Substitutions in a nanobody designed against a putative Se/S carrier protein-like domain

The target was a bacterial putative Se/S carrier protein-like domain-containing protein, possibly a single domain of it.

Target sequence: MEAPPYAVFLFPSVSHALKAEKILKEQGIVHKLIPVPRHISSDCGVCLRVAVAQQGLVAEALQGLVTWERMVLL

Starting nanobody sequence, numbered sequentially rather than by an antibody scheme: QVQLVESGGGMVQPGGSLRLSCAASGFKLRYYTLSWVRRAPGKGPEWVSTILAKGGTTNYADSVKGRFTISRDNAKNTLYLQMNSLKPEDTALYYCAATDYETQDTHWGQGTQVTVSS

Modelled complex:
């Protein structure tokens, strides 16, 4: 499939991102915390990078548990 | 050589059923999280369903819950998607994807077309 290989989830704070990571670990969902890419935001922080194939799985896992601001395809 | 090959697509009327298969060669599916992702004309990728690498936990997009069932047969190295009660909005090119448990590297198939039309 021709698409960017990753999706990144952006959060209101580092605390939100860490809580999201904990949820994904508990559910066995592969992810990586990375620094927010500069072309997406000039703010310092972290985001969750996941395979594009799993973006919907991640959104469902976090629904009602951790707020995220937006999802960007890389 | 790593390869995923989807099959089972076709044209059906609304309310119909199809079963998609995704056969893997060159690697073992049991070490991968497996997903179905679909792409309608002019749209980006839409996640459909995932079955996790261990334990076999399954998850579905809200739009397909109760109608679609994902499964895997590790002995046959094959992923399946049973699609029931198909709607025109399910029309898309359906891809299987195998995502490495540790690296997030993803292998993709070439897709199989599903067309739901009167």
């Amino acid at each position: 499939m021709e698409a960017p290989p990753y999706a990144v989830f952006l959060f209101p704070s580092v605390s939100h991102a860490l809580k999201a990571e904990k949820i994904l670990k508990e559910q066995g969902i592969v992810h990586k915390l990375i620094p927010v890419p500069r072309h997406i935001s000039s703010d310092c922080g972290v985001c969750l990078r996941v395979a594009v194939a799993q973006q919907g799985l991640v959104a469902e896992a976090l629904q009602g548990l951790v707020t995220w601001e937006r999802m960007v395809l890389l | 050589q790593v390869q995923l090959v989807e099959s089972g697509g076709g044209m059906v009327q609304p309310g119909g059923s199809l079963r998609l298969s995704c056969a893997a060669s060159g690697f073992k599916l049991r070490y991968y999280t497996l997903s179905w992702v679909r792409r309608a004309p002019g749209k980006g990728p839409e996640w459909v369903s995932t079955i996790l690498a261990k334990g076999g936990t399954t998850n579905y997009a809200d739009s397909v819950k109760g109608r679609f069932t994902i499964s895997r047969d590790n002995a046959k190295n094959t992923l399946y998607l049973q699609m029931n009660s198909l709607k025109p909005e399910d029309t898309a090119l359906y891809y299987c994807a195998a995502t490495d448990y540790e690296t997030q590297d993803t292998h993709w198939g070439q897709g199989t077309q599903v067309t739901v039309s009167s």

All structures and binding outcomes described here were predicted by computation, and none was measured.

The first variant carried Q104L in CDR3 of the binder. Q104 had rested against target V30 and H31 and formed hydrogen bonds to the backbone of target H31, R49 and A51. The variant was predicted to engage the target about as tightly as the starting design, which remained the parent sequence. L104 kept the contacts with V30 and H31 and added target Y6 and V50, while binder R39 gained contact with target M1. The added nonpolar packing may have offset the lost hydrogen bonds.

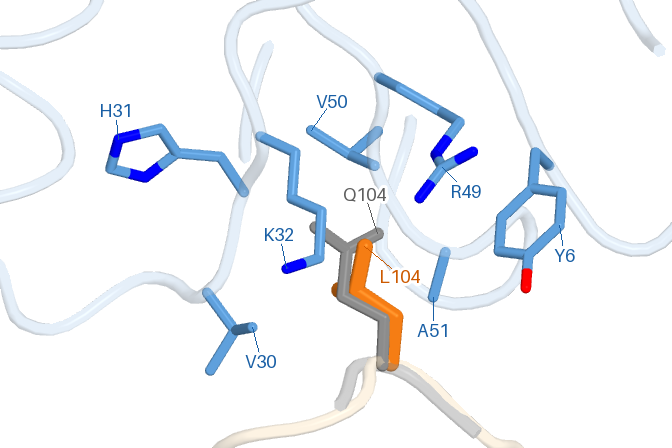
Q104L, with the old side chain in gray, the new one in orange and target residues, including Y6, V30, H31 and V50, in blue. Throughout, dashed lines are the polar contacts of just the one model drawn; a bond that most other predictions lack is treated as absent in the text.

L52T+A97L altered CDR2 and CDR3 together. Binder L52 had only grazed target Q27, G28 and L57, and binder A97 had made marginal contact with target A53. The pair was expected to lower affinity greatly. No reliable bound arrangement emerged, and this variant alone could not show which substitution was responsible.

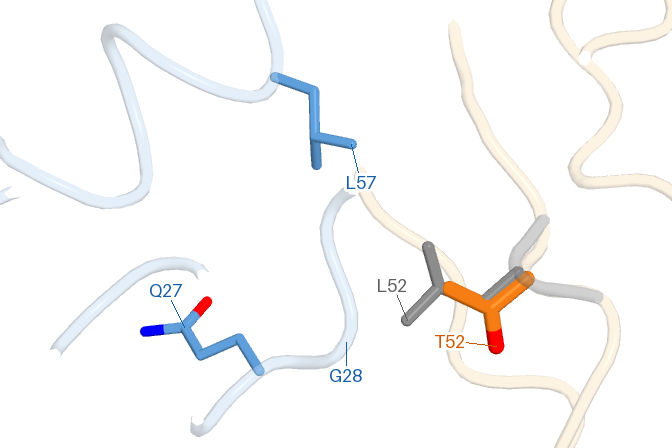
L52T, overlaid on the parent complex, with target Q27, G28 and L57.

In N59Q+Q104R, the CDR2 asparagine that lay against target L57 was lengthened, and the glutamine that bonded to the target backbone became arginine. The variant was rated as probably a much worse binder and could not be placed on the target with confidence. An arginine near target R49 might have been repelled, although its effect was not separated from that of N59Q.

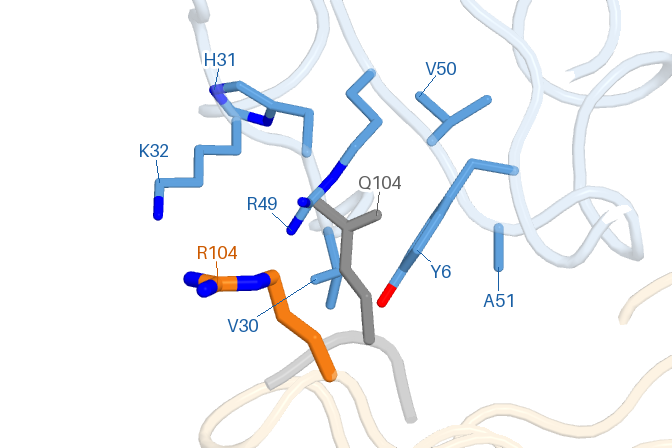
Q104R, overlaid on the parent complex, with target residues including V30, H31, K32 and R49.

L52S put a small polar side chain in place of the binder leucine at the edge of target Q27, G28 and L57. Predicted binding worsened sharply, and no dependable complex was obtained. The leucine's sparse contacts did not explain a loss of this size.

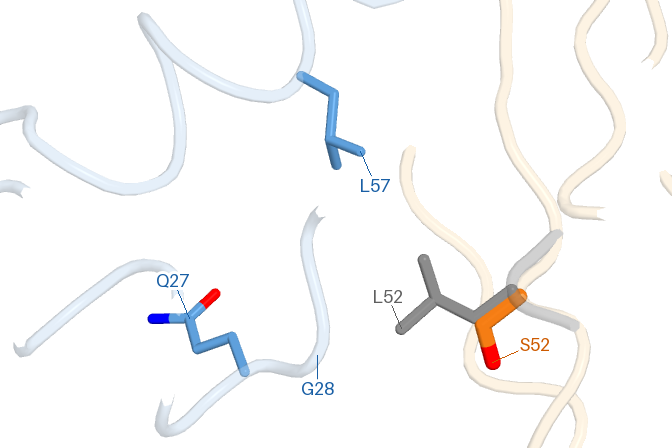
L52S, overlaid on the parent complex, beside target Q27, G28 and L57.

Y101F removed the hydroxyl from a CDR3 tyrosine that leaned on target V30. In the model, the binder bearing Y101F held the target about as tightly as the parent sequence, which was kept. F101 still met V30, and binder R39 picked up a contact with target M1. The hydroxyl therefore appeared to contribute little.

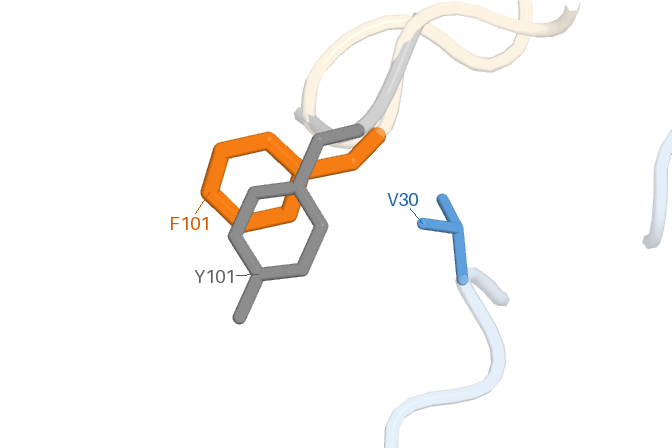
Y101F beside target V30.

L52T was then made alone, placing a short, branched side chain where the leucine had skirted target Q27, G28 and L57. The substitution was expected to reduce affinity severely, and it gave no credible binding mode. It was thus sufficient to reproduce the loss seen with L52T+A97L, leaving the effect of A97L unknown.

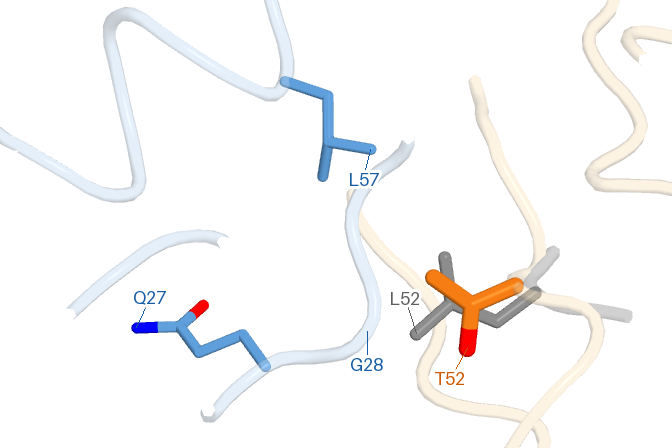
L52T with target Q27, G28 and L57.

L52D introduced a negative charge at the same binder position, again replacing the leucine that brushed target Q27, G28 and L57. This was probably a far weaker binder, and its position on the target was uncertain. Serine, threonine and aspartate are all smaller and more polar than leucine, so hydrophobic bulk may have been needed here, perhaps to support CDR2 or to cover the rim of the interface.

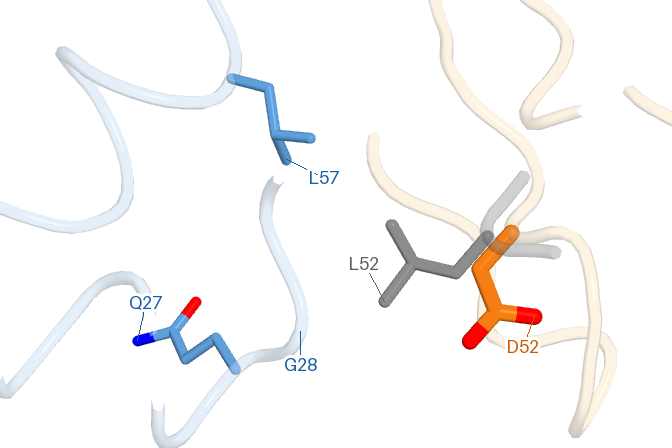
L52D with target Q27, G28 and L57.

T33Y+S35Y placed two tyrosines in CDR1. Binder T33 had lightly contacted target Q54, and binder S35 had lain just within reach of target A53 and Q54. Computed binding deteriorated greatly, with no trustworthy model of the complex. The space facing this target helix may have been too narrow for one or both rings, but neither was tested alone.

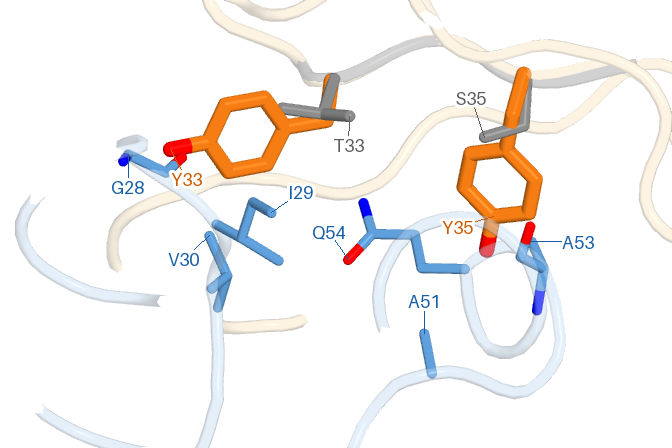
T33Y+S35Y, overlaid on the parent complex, with target residues including V30, A51, A53 and Q54.

L52S+Q104I changed both the leucine bordering target Q27, G28 and L57 and the glutamine lying against target V30 and H31. The variant was predicted to engage the target far less tightly than the parent sequence, and its contacts could not be assigned. Because L52S alone had caused a large loss, little could be learned about isoleucine at position 104 except that it did not compensate.

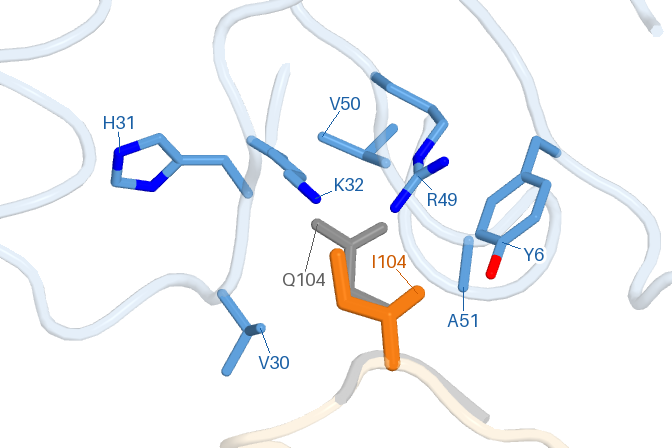
Q104I with target residues including Y6, V30, H31 and R49.

T50F replaced a CDR2 threonine that sat against target L57. A large drop in affinity was expected, and the binder found no well-defined placement. Although phenylalanine generally pairs well with leucine, the threonine already reached L57, and the much larger ring may have held the two surfaces apart.

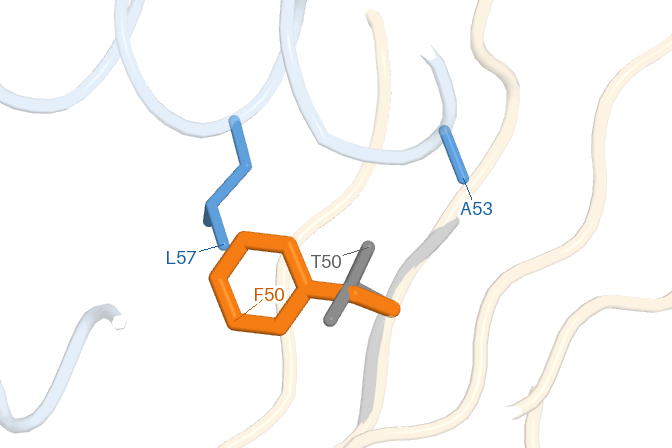
T50F, overlaid on the parent complex, with target A53 and L57.

T99Q lengthened a CDR3 residue that had been in contact with target Q54. The variant was judged likely to bind much more weakly, and no convincing complex was modelled. A long, flexible polar side chain may not have fitted the space occupied by the compact threonine.

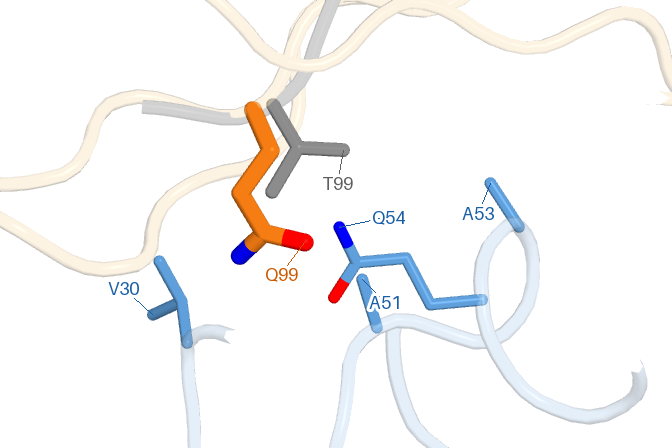
T99Q with target V30, A51, A53 and Q54.

T99V exchanged the hydroxyl of the same threonine, next to target Q54, for a methyl group. Predicted binding improved, and this variant became the parent sequence. V99 retained the contact with Q54 and added one with target A51. Valine has nearly the shape of threonine, so it probably preserved the fit while offering a more suitable surface to the alanine. Together with T99Q, this suggested a preference for a compact nonpolar residue.

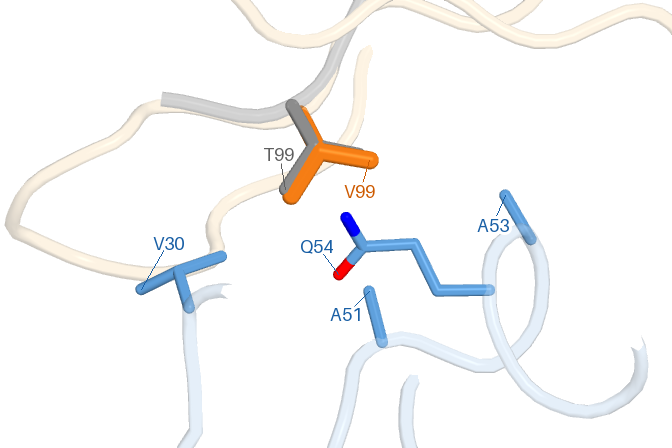
T99V with target V30, A51, A53 and Q54.

With T99V carried forward, T106Q extended a CDR3 residue that had only glancing contact with target A51 and A53. The binder bearing T106Q was predicted to hold the target less tightly than the parent sequence. Q106 lay against target P5 and A51 and bonded to the P5 backbone, and binder Y101 gained contact with target G28. However, binder Q104 lost its hydrogen bond to the A51 backbone. The new contacts may have come at the cost of shifting the rest of the loop.

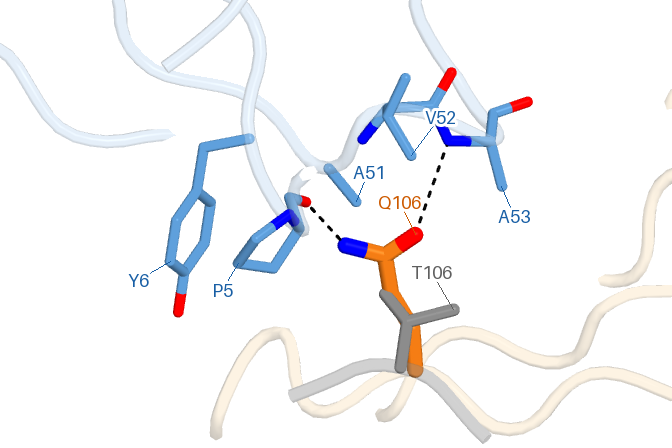
T106Q with target residues including P5, A51 and A53.

Q104W+D105V changed two adjacent CDR3 residues. In the parent sequence, Q104 now contacted target V30, H31 and V50 and bonded to the backbone of target H31 and A51, while D105 grazed target Y6. The pair was expected to weaken affinity greatly and yielded no reliable structure of the complex. Tryptophan may have been too bulky for the site, though removal of the aspartate could also have mattered.

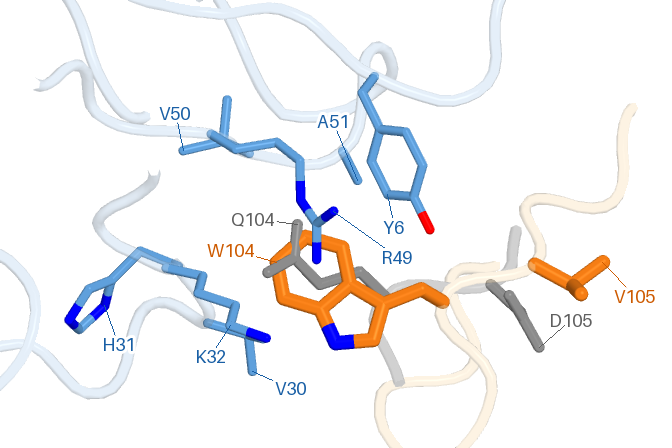
Q104W+D105V with target residues including Y6, V30, H31 and R49.

Q104L+T106E replaced the same backbone-binding glutamine and the threonine on the fringe of target A51 and A53. The result was probably a much poorer binder, for which no contacts could be trusted. Q104L had been tolerated in the starting design and T106Q had been unfavorable, so suspicion fell on the glutamate.

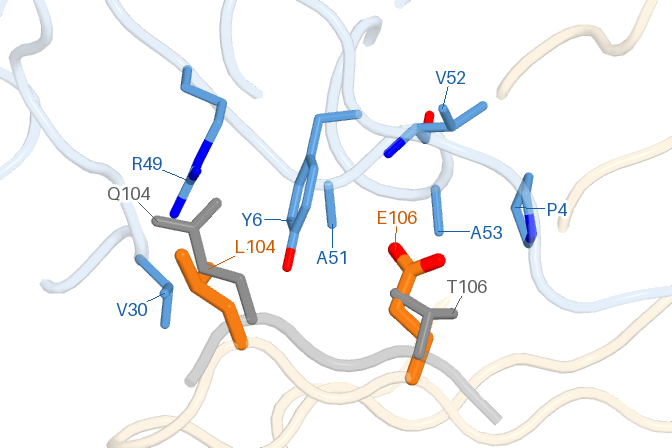
Q104L+T106E with target residues including Y6, V30, R49, A51 and A53.

Q104L was next made alone in the T99V background, removing the amide that bonded to target H31 and A51. Predicted binding held roughly steady, and the substitution was not adopted. L104 touched target Y6, V30, H31, K32 and V50, again apparently trading hydrogen bonds for packing. This implicated T106E, at least in combination with L104, in the preceding loss. Both longer side chains tried at position 106 thus seemed less suitable than threonine.

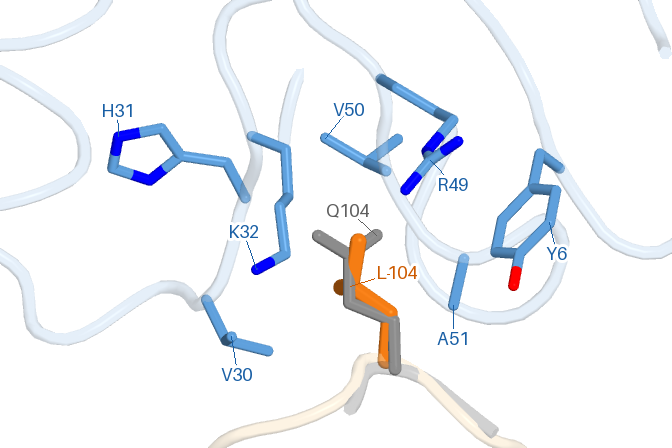
Q104L with target residues including Y6, V30, H31, K32 and V50.

Y101T removed a CDR3 aromatic ring that, in this parent sequence, only skimmed target G28 and V30. The substitution was expected to raise affinity, and T99V+Y101T became the parent sequence. T101 itself made only slight contact with V30, but binder Q104 gained a hydrogen bond to target R49 and lost the one to the backbone of target A51. The benefit may therefore have been indirect, with the smaller residue letting the loop settle in a way that tyrosine and phenylalanine did not.

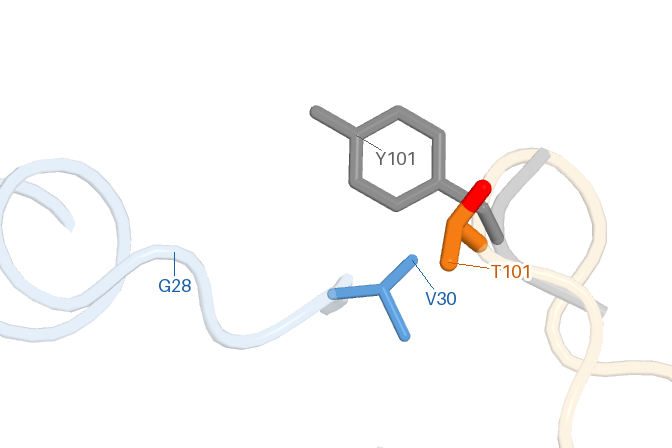
Y101T with target G28 and V30.

T103D+D105I changed the binder residues on either side of Q104. T103 had lightly touched target Y6 and R49, and D105 had lightly touched Y6. The variant was assessed as probably a worse binder and was set aside. The backbone of D103 formed a hydrogen bond to Y6, while I105 remained peripheral. Binder R39 and T101 gained packing against target M1 and V30, respectively, but Q104 lost its hydrogen bonds to both the side chain and the backbone of R49. That loss plausibly outweighed the gains, although it could not be traced to either substitution.

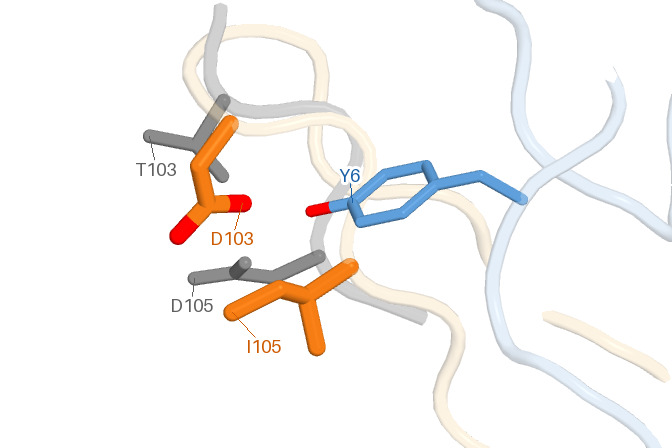
T103D+D105I beside target Y6.

N59S+Q104D shortened one residue in CDR2 and another in CDR3. Binder N59 had rested on target L57, and Q104 had contacted target V30, H31 and V50 while bonding to the side chain and backbone of target R49. Predicted binding improved, and both substitutions were kept. S59 made only faint contact with target L57 and E60, whereas D104 stayed against V30 and formed a salt bridge with R49. Charge pairing was a plausible source of the gain and agreed with the poor result for the variant containing Q104R, but neither substitution was tested alone.

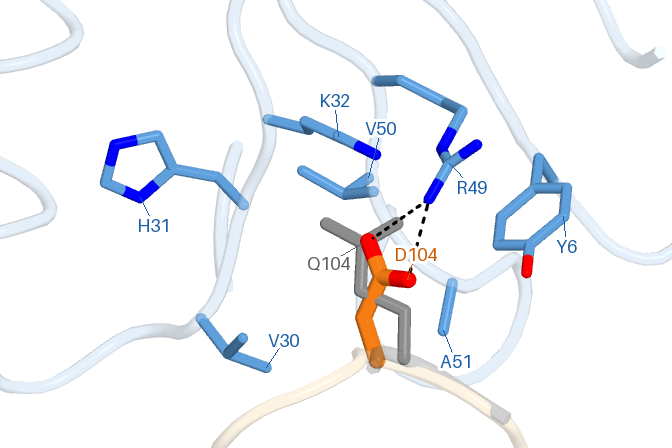
Q104D with target residues including V30, H31, K32 and R49.

The best design overall was N59S+T99V+Y101T+Q104D. It was predicted to bind far better than the starting design, and its interface was modelled with moderate confidence.

Final sequence: QVQLVESGGGMVQPGGSLRLSCAASGFKLRYYTLSWVRRAPGKGPEWVSTILAKGGTTSYADSVKGRFTISRDNAKNTLYLQMNSLKPEDTALYYCAAVDTETDDTHWGQGTQVTVSS

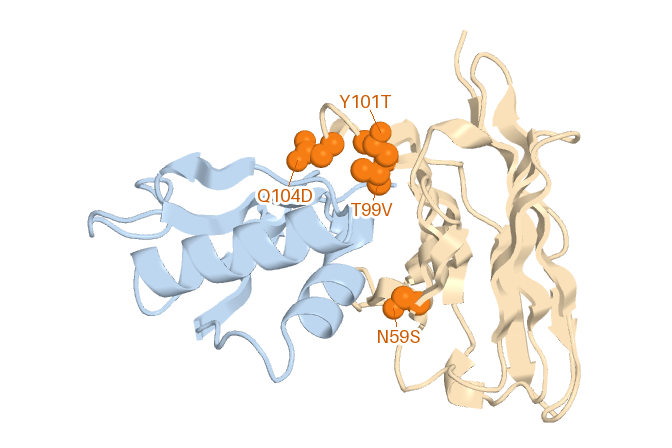
The whole final complex, with the target in pale blue, the binder in pale orange and the side chains that differ from the start as orange spheres.

Taken together, the predictions favored a binder that met this target with a largely hydrophobic framework surface as well as its loops. Binder V37, P45, Y95 and W108 between them covered target M1, V52, A53 and L73, while binder W47 lay on target G56 and L57, with binder T50 also against L57. Binder S35 and R39 bonded to the backbone of target A53 and E2, respectively. Binder K65 formed a salt bridge with target E60, which also lay near the like charge of binder D62. The framework positions were never varied, so their importance was inferred from contacts alone.

In the loops, the predictions favored a compact nonpolar residue at binder position 99, against target A51 and Q54, and threonine over an aromatic ring at 101. Position 104 tolerated glutamine or leucine, but the best design had an aspartate there, paired with target R49 and accompanied by serine at 59. Leucine was best retained at 52 despite its slight contacts. The predictions disfavored small polar or acidic residues at 52, a large ring at 50, and longer polar side chains at 99 and 106. Tyrosines at 33 and 35, arginine or tryptophan at 104, aspartate at 103 and hydrophobic replacements for D105 also appeared in variants predicted to bind less well, although each was examined only as part of a pair.